User: A lone tryptophan sits near a cluster of histidines at this site on a DinB-like domain-containing protein from Acidobacteriota. The binder is a nanobody, numbered sequentially.

Target: MADLLEALVQIKALAETPPRVAELLRLAPPDAWRRRPDQGVWTPVEVLAHLADAELFFGTRTRLVLTSERPFLQPFQGAVLAELAGYNSWPPAVAFERFRSRRVETLELLSSCSAAGLARVGVHPVRGETSVADLVALALAHDTDHVGQMRERLGIAVALDRGEAEAVWRR

Starting binder: EVQLVESGGGLVQTGGSLRLSCTASGSIFTNIELGWYRQVPGTQYELVAGITTDGSTNYEDSVKGRFTISRDNAKNTLYLQMNSLKPEDTGMYYCAGVDVIKLDLSWGQGTQVTVSS

Predicted complex (target, then binder):
């Protein structure tokens, strides 16, 4: 019962990620999305493209757990795929639309899960037994990390928030 | 891509101890969830112990209280302290890592642990 309520709150939070990314897309100029911060570090569009492909992975893992007994949660090779798919050449708007539409599909699947479905487990490579509810929590943490990365590497949210917050409070 | 190299395996008598190490390179270590797998002869691979990026741990029931997983982020190293070893613990031990940002999984090549009667 408590696990169900927490999972439902987290599922609602997953629905909030696409609007937050859309805001970054509006606020940052296109050239900022492809600027590489350092050798071996993903650009903002590479992070966004990764979110889009990782969403297929999250959706697939969830389907396997719902339909099989204790499936092994096959790893995703995100860095290899980023290179193969040429993430830095993706238009940011295309990467966003892919992420957004795939998240809608994931949310529709999760909305159909019973409490028993949310409690079904697979075997994660390093976490061990991992329920659908646990996968939701992991996806939310993954969203939070990557939105933070995009915001920081785009250079828009930290300075704007500090300046505007101070101005509002001082008045 | 992260590279993982294990060390510290060997031959030990029942009741003895070993400390396995796994050194990581080629990725930001603080983004890596890490674990130890083993393959006991005639069995499938099993996750022995795991440790998350924030230090939360999990253990297979058969090793709880005997094995301790830990990480040293300054040295990019994962450890497995194995105490009260039993012949059933004999096997090849592998370090595995999942980058929570890129979602990559990497494996080491393994280190042999042999527990004699």
């Amino acid at each position: 019962m408590a696990d169900l309520l927490e999972a439902l709150v987290q599922i609602k939070a997953l629905a909030e990620t696409p609007p937050r990314v859309a805001e970054l897309l509006r606020l940052a100029p296109p050239d900022a999305w492809r600027r590489r911060p350092d050798q071996g570090v993903w650009t903002p569009v590479e992070v966004l493209a990764h979110l889009a492909d990782a969403e297929l992975f999250f959706g697939t893992r969830t389907r396997l757990v719902l339909t099989s007994e204790r499936p092994f949660l096959q790893p995703f090779q995100g860095a290899v795929l980023a290179e193969l798919a040429g993430y830095n050449s993706w238009p940011p708007a295309v990467a966003f639309e892919r992420f957004r539409s795939r998240r809608v599909e994931t949310l529709e699947l999760l909305s159909s899960c019973s409490a028993a479905g949310l409690a079904r487990v697979g075997v994660h490579p390093v976490r061990g037994e991992t329920s659908v509810a646990d996968l939701v929590a992991l996806a939310l943490a993954h969203d939070t990390d990557h939105v933070g990365q995009m915001r920081e590497r785009l250079g828009i949210a930290v300075a704007l928030d500090r300046g505007e917050a101070e101005a509002v409070w001082r008045r | 891509e992260v590279q993982l190299v294990e060390s510290g395996g060997g031959l030990v008598q029942t009741g003895g101890s070993l400390r396995l190490s796994c050194t990581a390179s080629g990725s930001i270590f603080t983004n890596i969830e890490l674990g130890w797998y083993r393959q006991v002869p005639g069995t499938q691979y099993e996750l022995v112990a795991g440790i998350t990026t924030d230090g939360s741990t999990n253990y297979e029931d058969s090793v709880k209280g005997r094995f301790t997983i830990s990480r040293d982020n300054a040295k990019n190293t994962l450890y497995l302290q194995m105490n009260s070893l039993k012949p059933e613990d004999t096997g090849m031990y592998y370090c595995a890592g999942v980058d929570v940002i890129k979602l990559d999984l990497s494996w080491g090549q393994g280190t042999q642990v042999t527990v004699s009667s």

How do they meet?

Expert: All structures and outcomes here are predictions, with no binding measured. The binder's CDR3 lies against target W42, the histidines H50, H142 and H146, and the P75–A79 stretch. CDR1, CDR2 and framework residues meet the target's P125–R127 loop.

User: The opening trial is E33Y/V100L/I101H. Binder E33 packs against target V126 and salt-bridges R127, V100 grazes H142, and I101's backbone hydrogen-bonds the three histidines. True or false: binding stays about equal?

Expert: False; predicted binding is worse, with no reliable pose. Tyrosine cannot form the salt bridge, but any of the three replacements could be responsible.

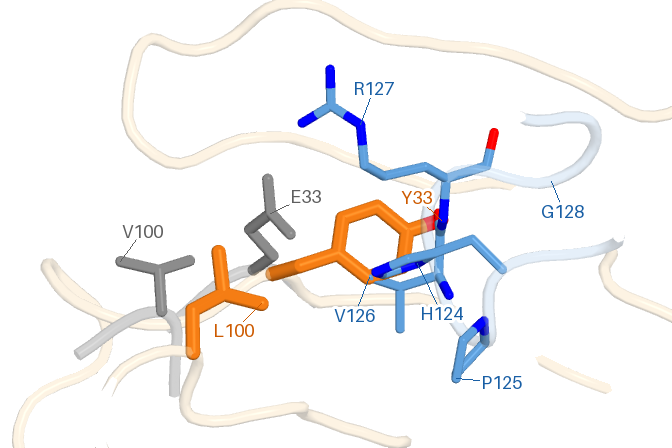
E33Y/V100L overlaid on the earlier pose near target H124–G128, with old side chains gray, new ones orange and target residues blue. The close-ups each come from a single predicted structure, whose polar contacts are dashed; the description keeps to bonds found in a majority of the models.

User: L34 in CDR1 only brushes target V126. What would you expect from L34V?

Expert: Weaker binding, probably, and the pose becomes uncertain. So light a contact doesn't explain this; leucine may support the nanobody's own fold.

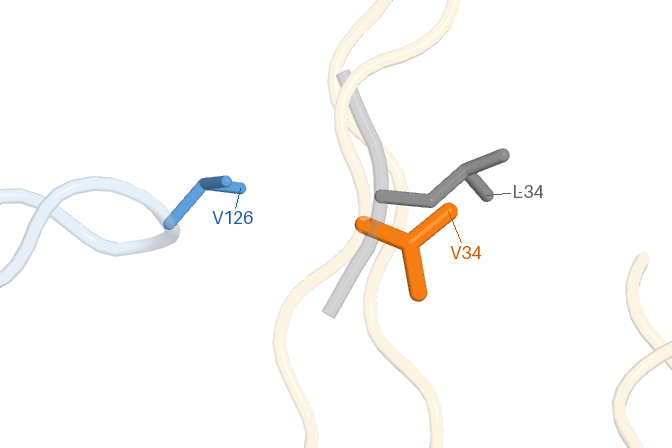
L34V beside target V126.

User: Binder G50 grazes target V126, while D104 hydrogen-bonds the backbone of F76, G78 and A79. What is the net effect of G50V/D104M?

Expert: A predicted loss, without a dependable pose. Methionine lacks aspartate's hydrogen-bonding oxygens, though valine's bulk could also interfere.

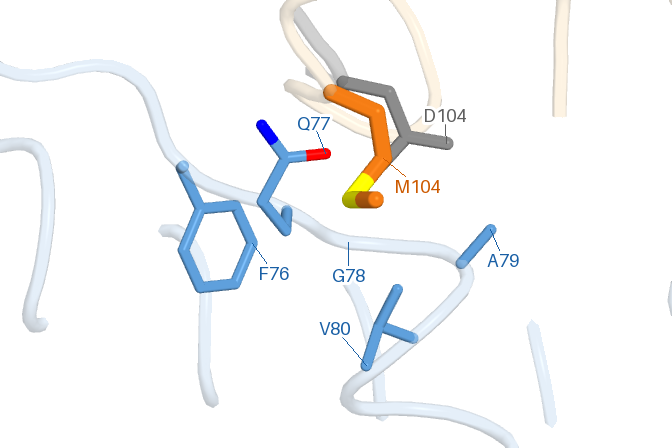
D104M overlaid on the earlier pose near target F76–V80.

User: What happens with L34V/V100I/D104N, at positions touching target V126, H142 and F76–A79 respectively?

Expert: Binding likely falls, and placement is unclear. L34V is already unfavorable alone, so this says little about the other two.

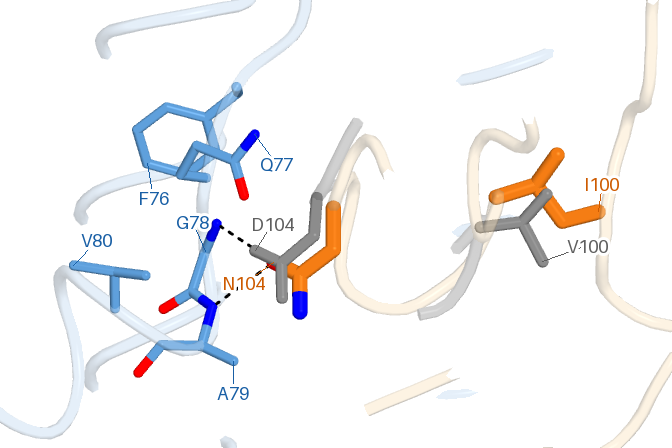
D104N/V100I with target F76–V80.

User: Any benefit from G50A/D104E, again at the positions touching target V126 and F76–A79?

Expert: No predicted benefit or harm, but the binder docks differently. A50 grazes target D3 and E104 finds no steady partner, so glutamate is not shown to fit the original site. The starting design stays.

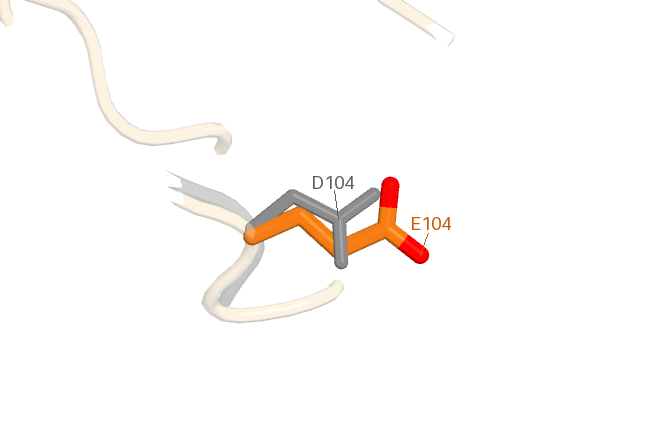
D104E with the old binder overlaid on the new pose, and no target residue close enough to draw.

User: Would E33K/D104E make the binder better? The old residues hold target R127 and the G78–A79 backbone.

Expert: Probably not; it looks worse, with no trustworthy pose. Lysine may repel R127, although the longer acid at 104 could contribute.

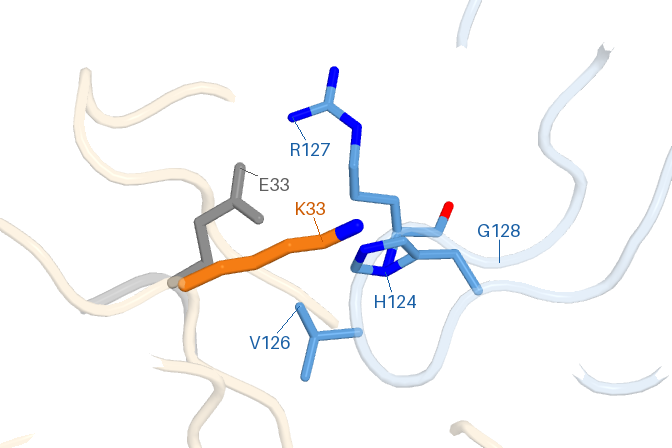
E33K overlaid on the earlier pose near target H124 and V126–G128.

User: T52 in CDR2 rests against target R127. True or false: T52K binds about as well as the best design so far?

Expert: False; it is predicted to bind worse and has no settled pose. A long, positive side chain probably sits poorly beside arginine.

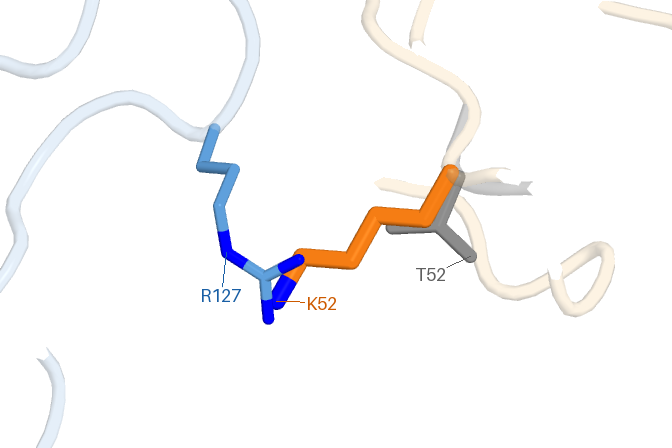
T52K overlaid on the earlier pose beside target R127.

User: What would you expect from E33D, at the salt bridge to target R127?

Expert: Stronger binding, probably, making this the best design so far. D33 keeps the bridge and the packing. Binder N58 gains a hydrogen bond to R127's backbone, while D104 loses its bond to F76. The shorter acid may draw that loop toward CDR2.

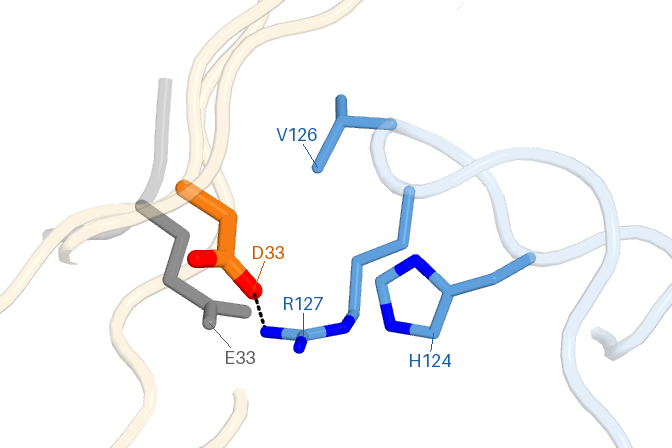
E33D with target H124, V126 and R127.

User: D104 still hydrogen-bonds the target's G78 and A79 backbone. What is the net effect of D104T?

Expert: A large predicted loss, leaving the pose in doubt. Aspartate's carboxylate suits backbone NH groups, and neutral, branched threonine probably cannot reproduce that geometry.

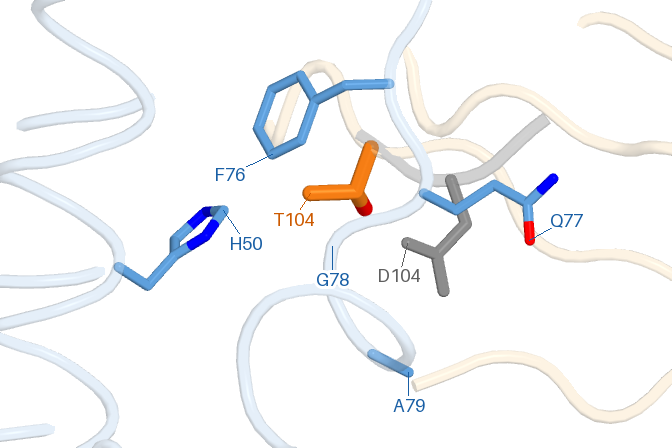
D104T with target H50 and F76–A79.

User: Binder L34 and I51 both just brush target V126. What happens with L34G/I51F?

Expert: Binding likely drops sharply, with no reliable pose. The contacts offer little explanation; a cavity at 34 or crowding at 51 might disturb the nanobody's core.

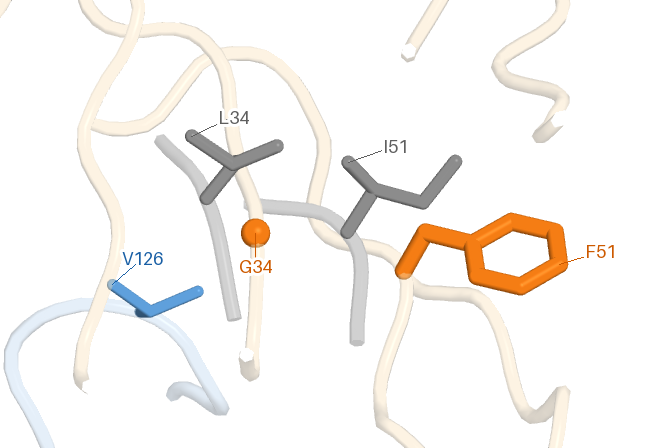
L34G/I51F near target V126.

User: Any benefit from T52N/N58P/L105F? T52 touches target R127, N58 bonds to the V126–R127 backbone, and L105 packs against P75 with a backbone bond to Q77.

Expert: None; it is a major predicted liability, and placement is uncertain. Proline cannot supply N58's side-chain hydrogen bonds, but the three effects can't be separated.

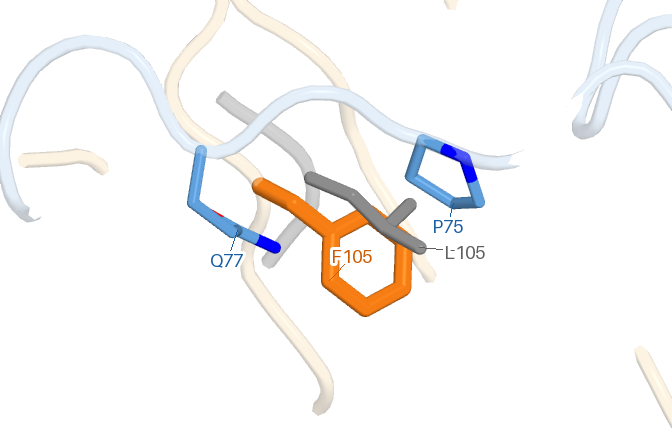
L105F overlaid on the earlier pose near target P75 and Q77.

User: Would K102R/L105F improve things? In CDR3, K102 lies against target W42 and L105 against P75.

Expert: Probably yes, by a wide margin, and it becomes the best design so far. R102 still packs against W42, while F105 keeps the Q77 bond and touches both P75 and P125. Aromatic rings pack well against proline, so spanning two target loops may help, though neither replacement is isolated here.

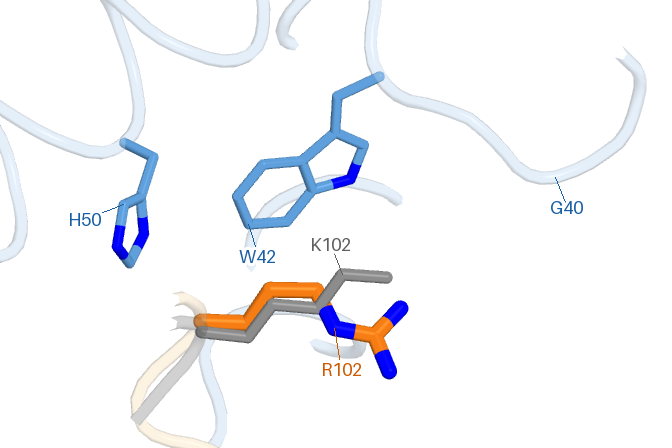
K102R with target G40, W42 and H50.

User: I51 grazes target V126, and F105 spans P75 and P125. True or false: I51R/F105Y leaves binding about equal?

Expert: False; it is predicted to be far worse. R51 still grazes V126, but Y105 trades P125 for packing against F76 and Q77. Binder N58 loses both backbone bonds, and V98 leaves V126. Either the hydroxyl or the new charge may loosen the hold on that loop.

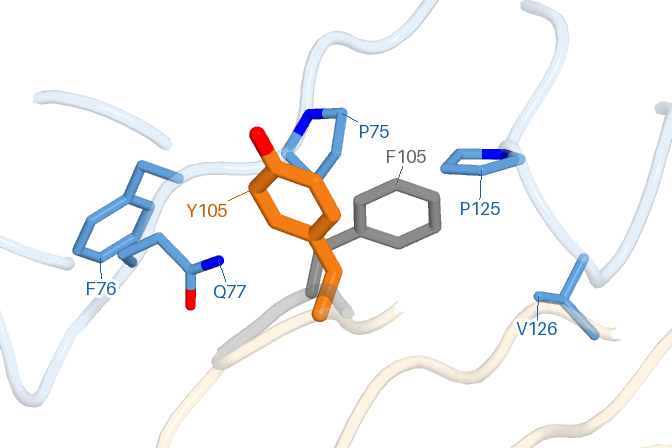
F105Y with target P75–Q77, P125 and V126.

User: What would you expect from R102D/F105H, where the old residues touch target W42 and the two prolines?

Expert: Much weaker binding, likely, with no dependable pose. Aspartate offers tryptophan neither a long chain nor a positive charge, and histidine is smaller and more polar than phenylalanine. Either could matter.

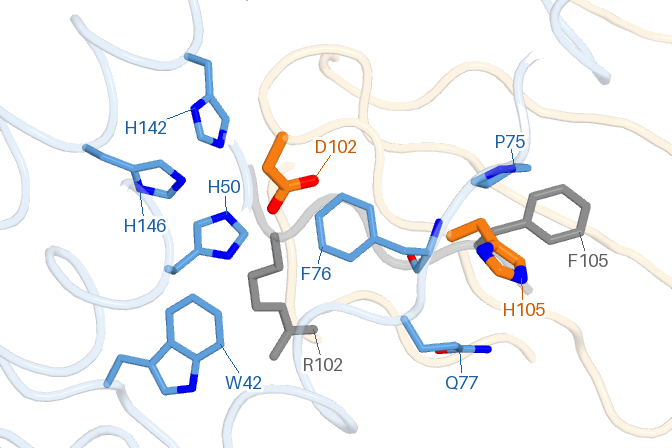
F105H/R102D with target W42, H50, P75–Q77, H142 and H146.

User: Binder G35 skims target V126, N58 bonds to the V126–R127 backbone, and F105 touches both prolines. What is the net effect of G35V/N58H/F105W?

Expert: A large predicted loss, and the pose is unresolved. All three add bulk near the same target loop, so crowding is plausible.

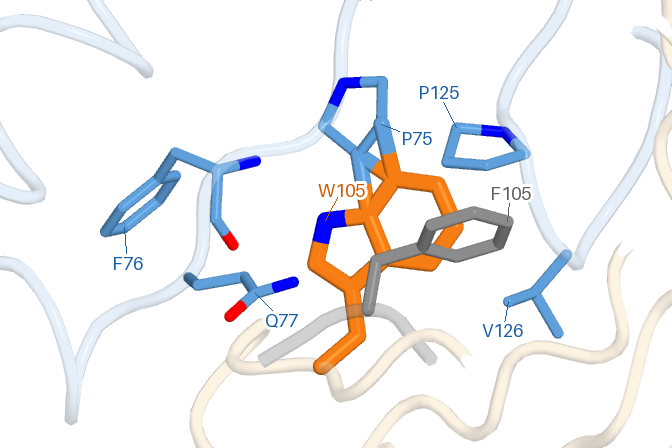
F105W with target P75–Q77, P125 and V126.

User: What happens with D33E/I101L/R102K? D33 pairs with target R127, I101 bonds to the histidines and packs against D145 and H146, and R102 touches W42.

Expert: Binding likely rises, and this is now the best design so far. E33 and L101 keep their predecessors' contacts, K102 adds a backbone bond to G78, and binder V98 loses touch with H124. Leucine may fit more comfortably, but the contacts don't settle the cause. Aspartate's earlier advantage at 33 may depend on context.

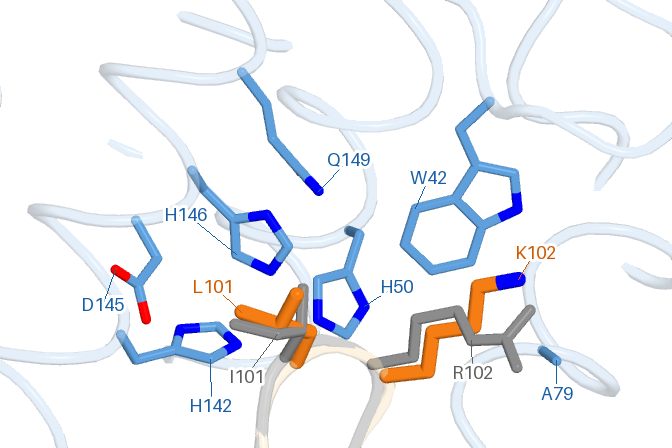
I101L/R102K with target W42, H50, A79, H142, D145, H146 and Q149.

User: Any benefit from K102R alone? The lysine touches target W42 and bonds to G78 through its backbone.

Expert: No predicted benefit or harm, so K102 stays. Arginine keeps both contacts and adds a hydrogen bond to G40's backbone. Either long, positive side chain seems to suit W42, which suggests F105 drove the earlier large gain.

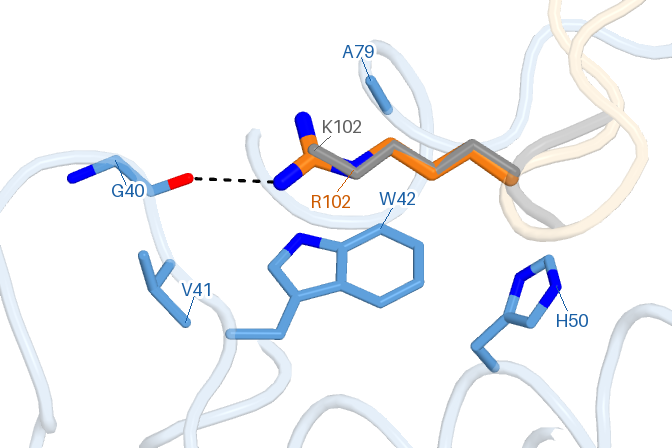
K102R with target G40–W42, H50 and A79.

User: Which design is best overall, and what does this target want?

Expert: The best carries I101L/L105F relative to the start, with a confident pose and far better predicted binding.

Final binder: EVQLVESGGGLVQTGGSLRLSCTASGSIFTNIELGWYRQVPGTQYELVAGITTDGSTNYEDSVKGRFTISRDNAKNTLYLQMNSLKPEDTGMYYCAGVDVLKLDFSWGQGTQVTVSS

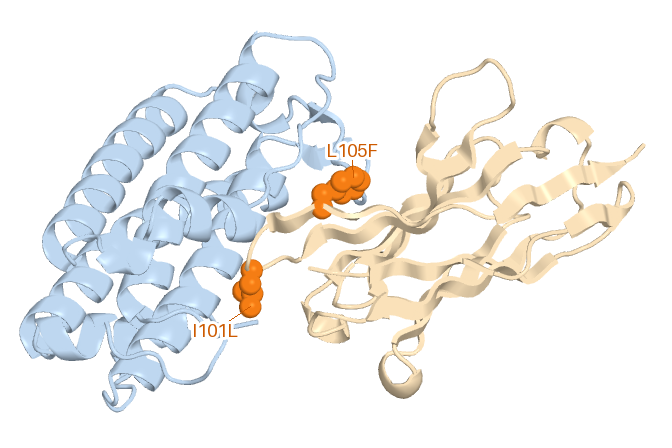
The final complex, with the target pale blue, the binder pale orange and side chains differing from the start as orange spheres.

In CDR3, the predictions favor an aliphatic residue at 101, its backbone meeting the target's histidines, and lysine or arginine at 102 against W42. They favor aspartate at 104 for the G78–A79 backbone and phenylalanine at 105 between P75 and P125. L103, never varied, packs against target H50, F57, F76 and H142.

At the target's P125–R127 loop, they favor an acid at binder position 33, threonine at 52 and asparagine at 58, with Y37, L47 and V98 completing the contact.

They argue against positive charge near R127, shrinking L34 and putting threonine at 104. Tyrosine, histidine and tryptophan at 105 also look risky, though each appears only alongside other replacements.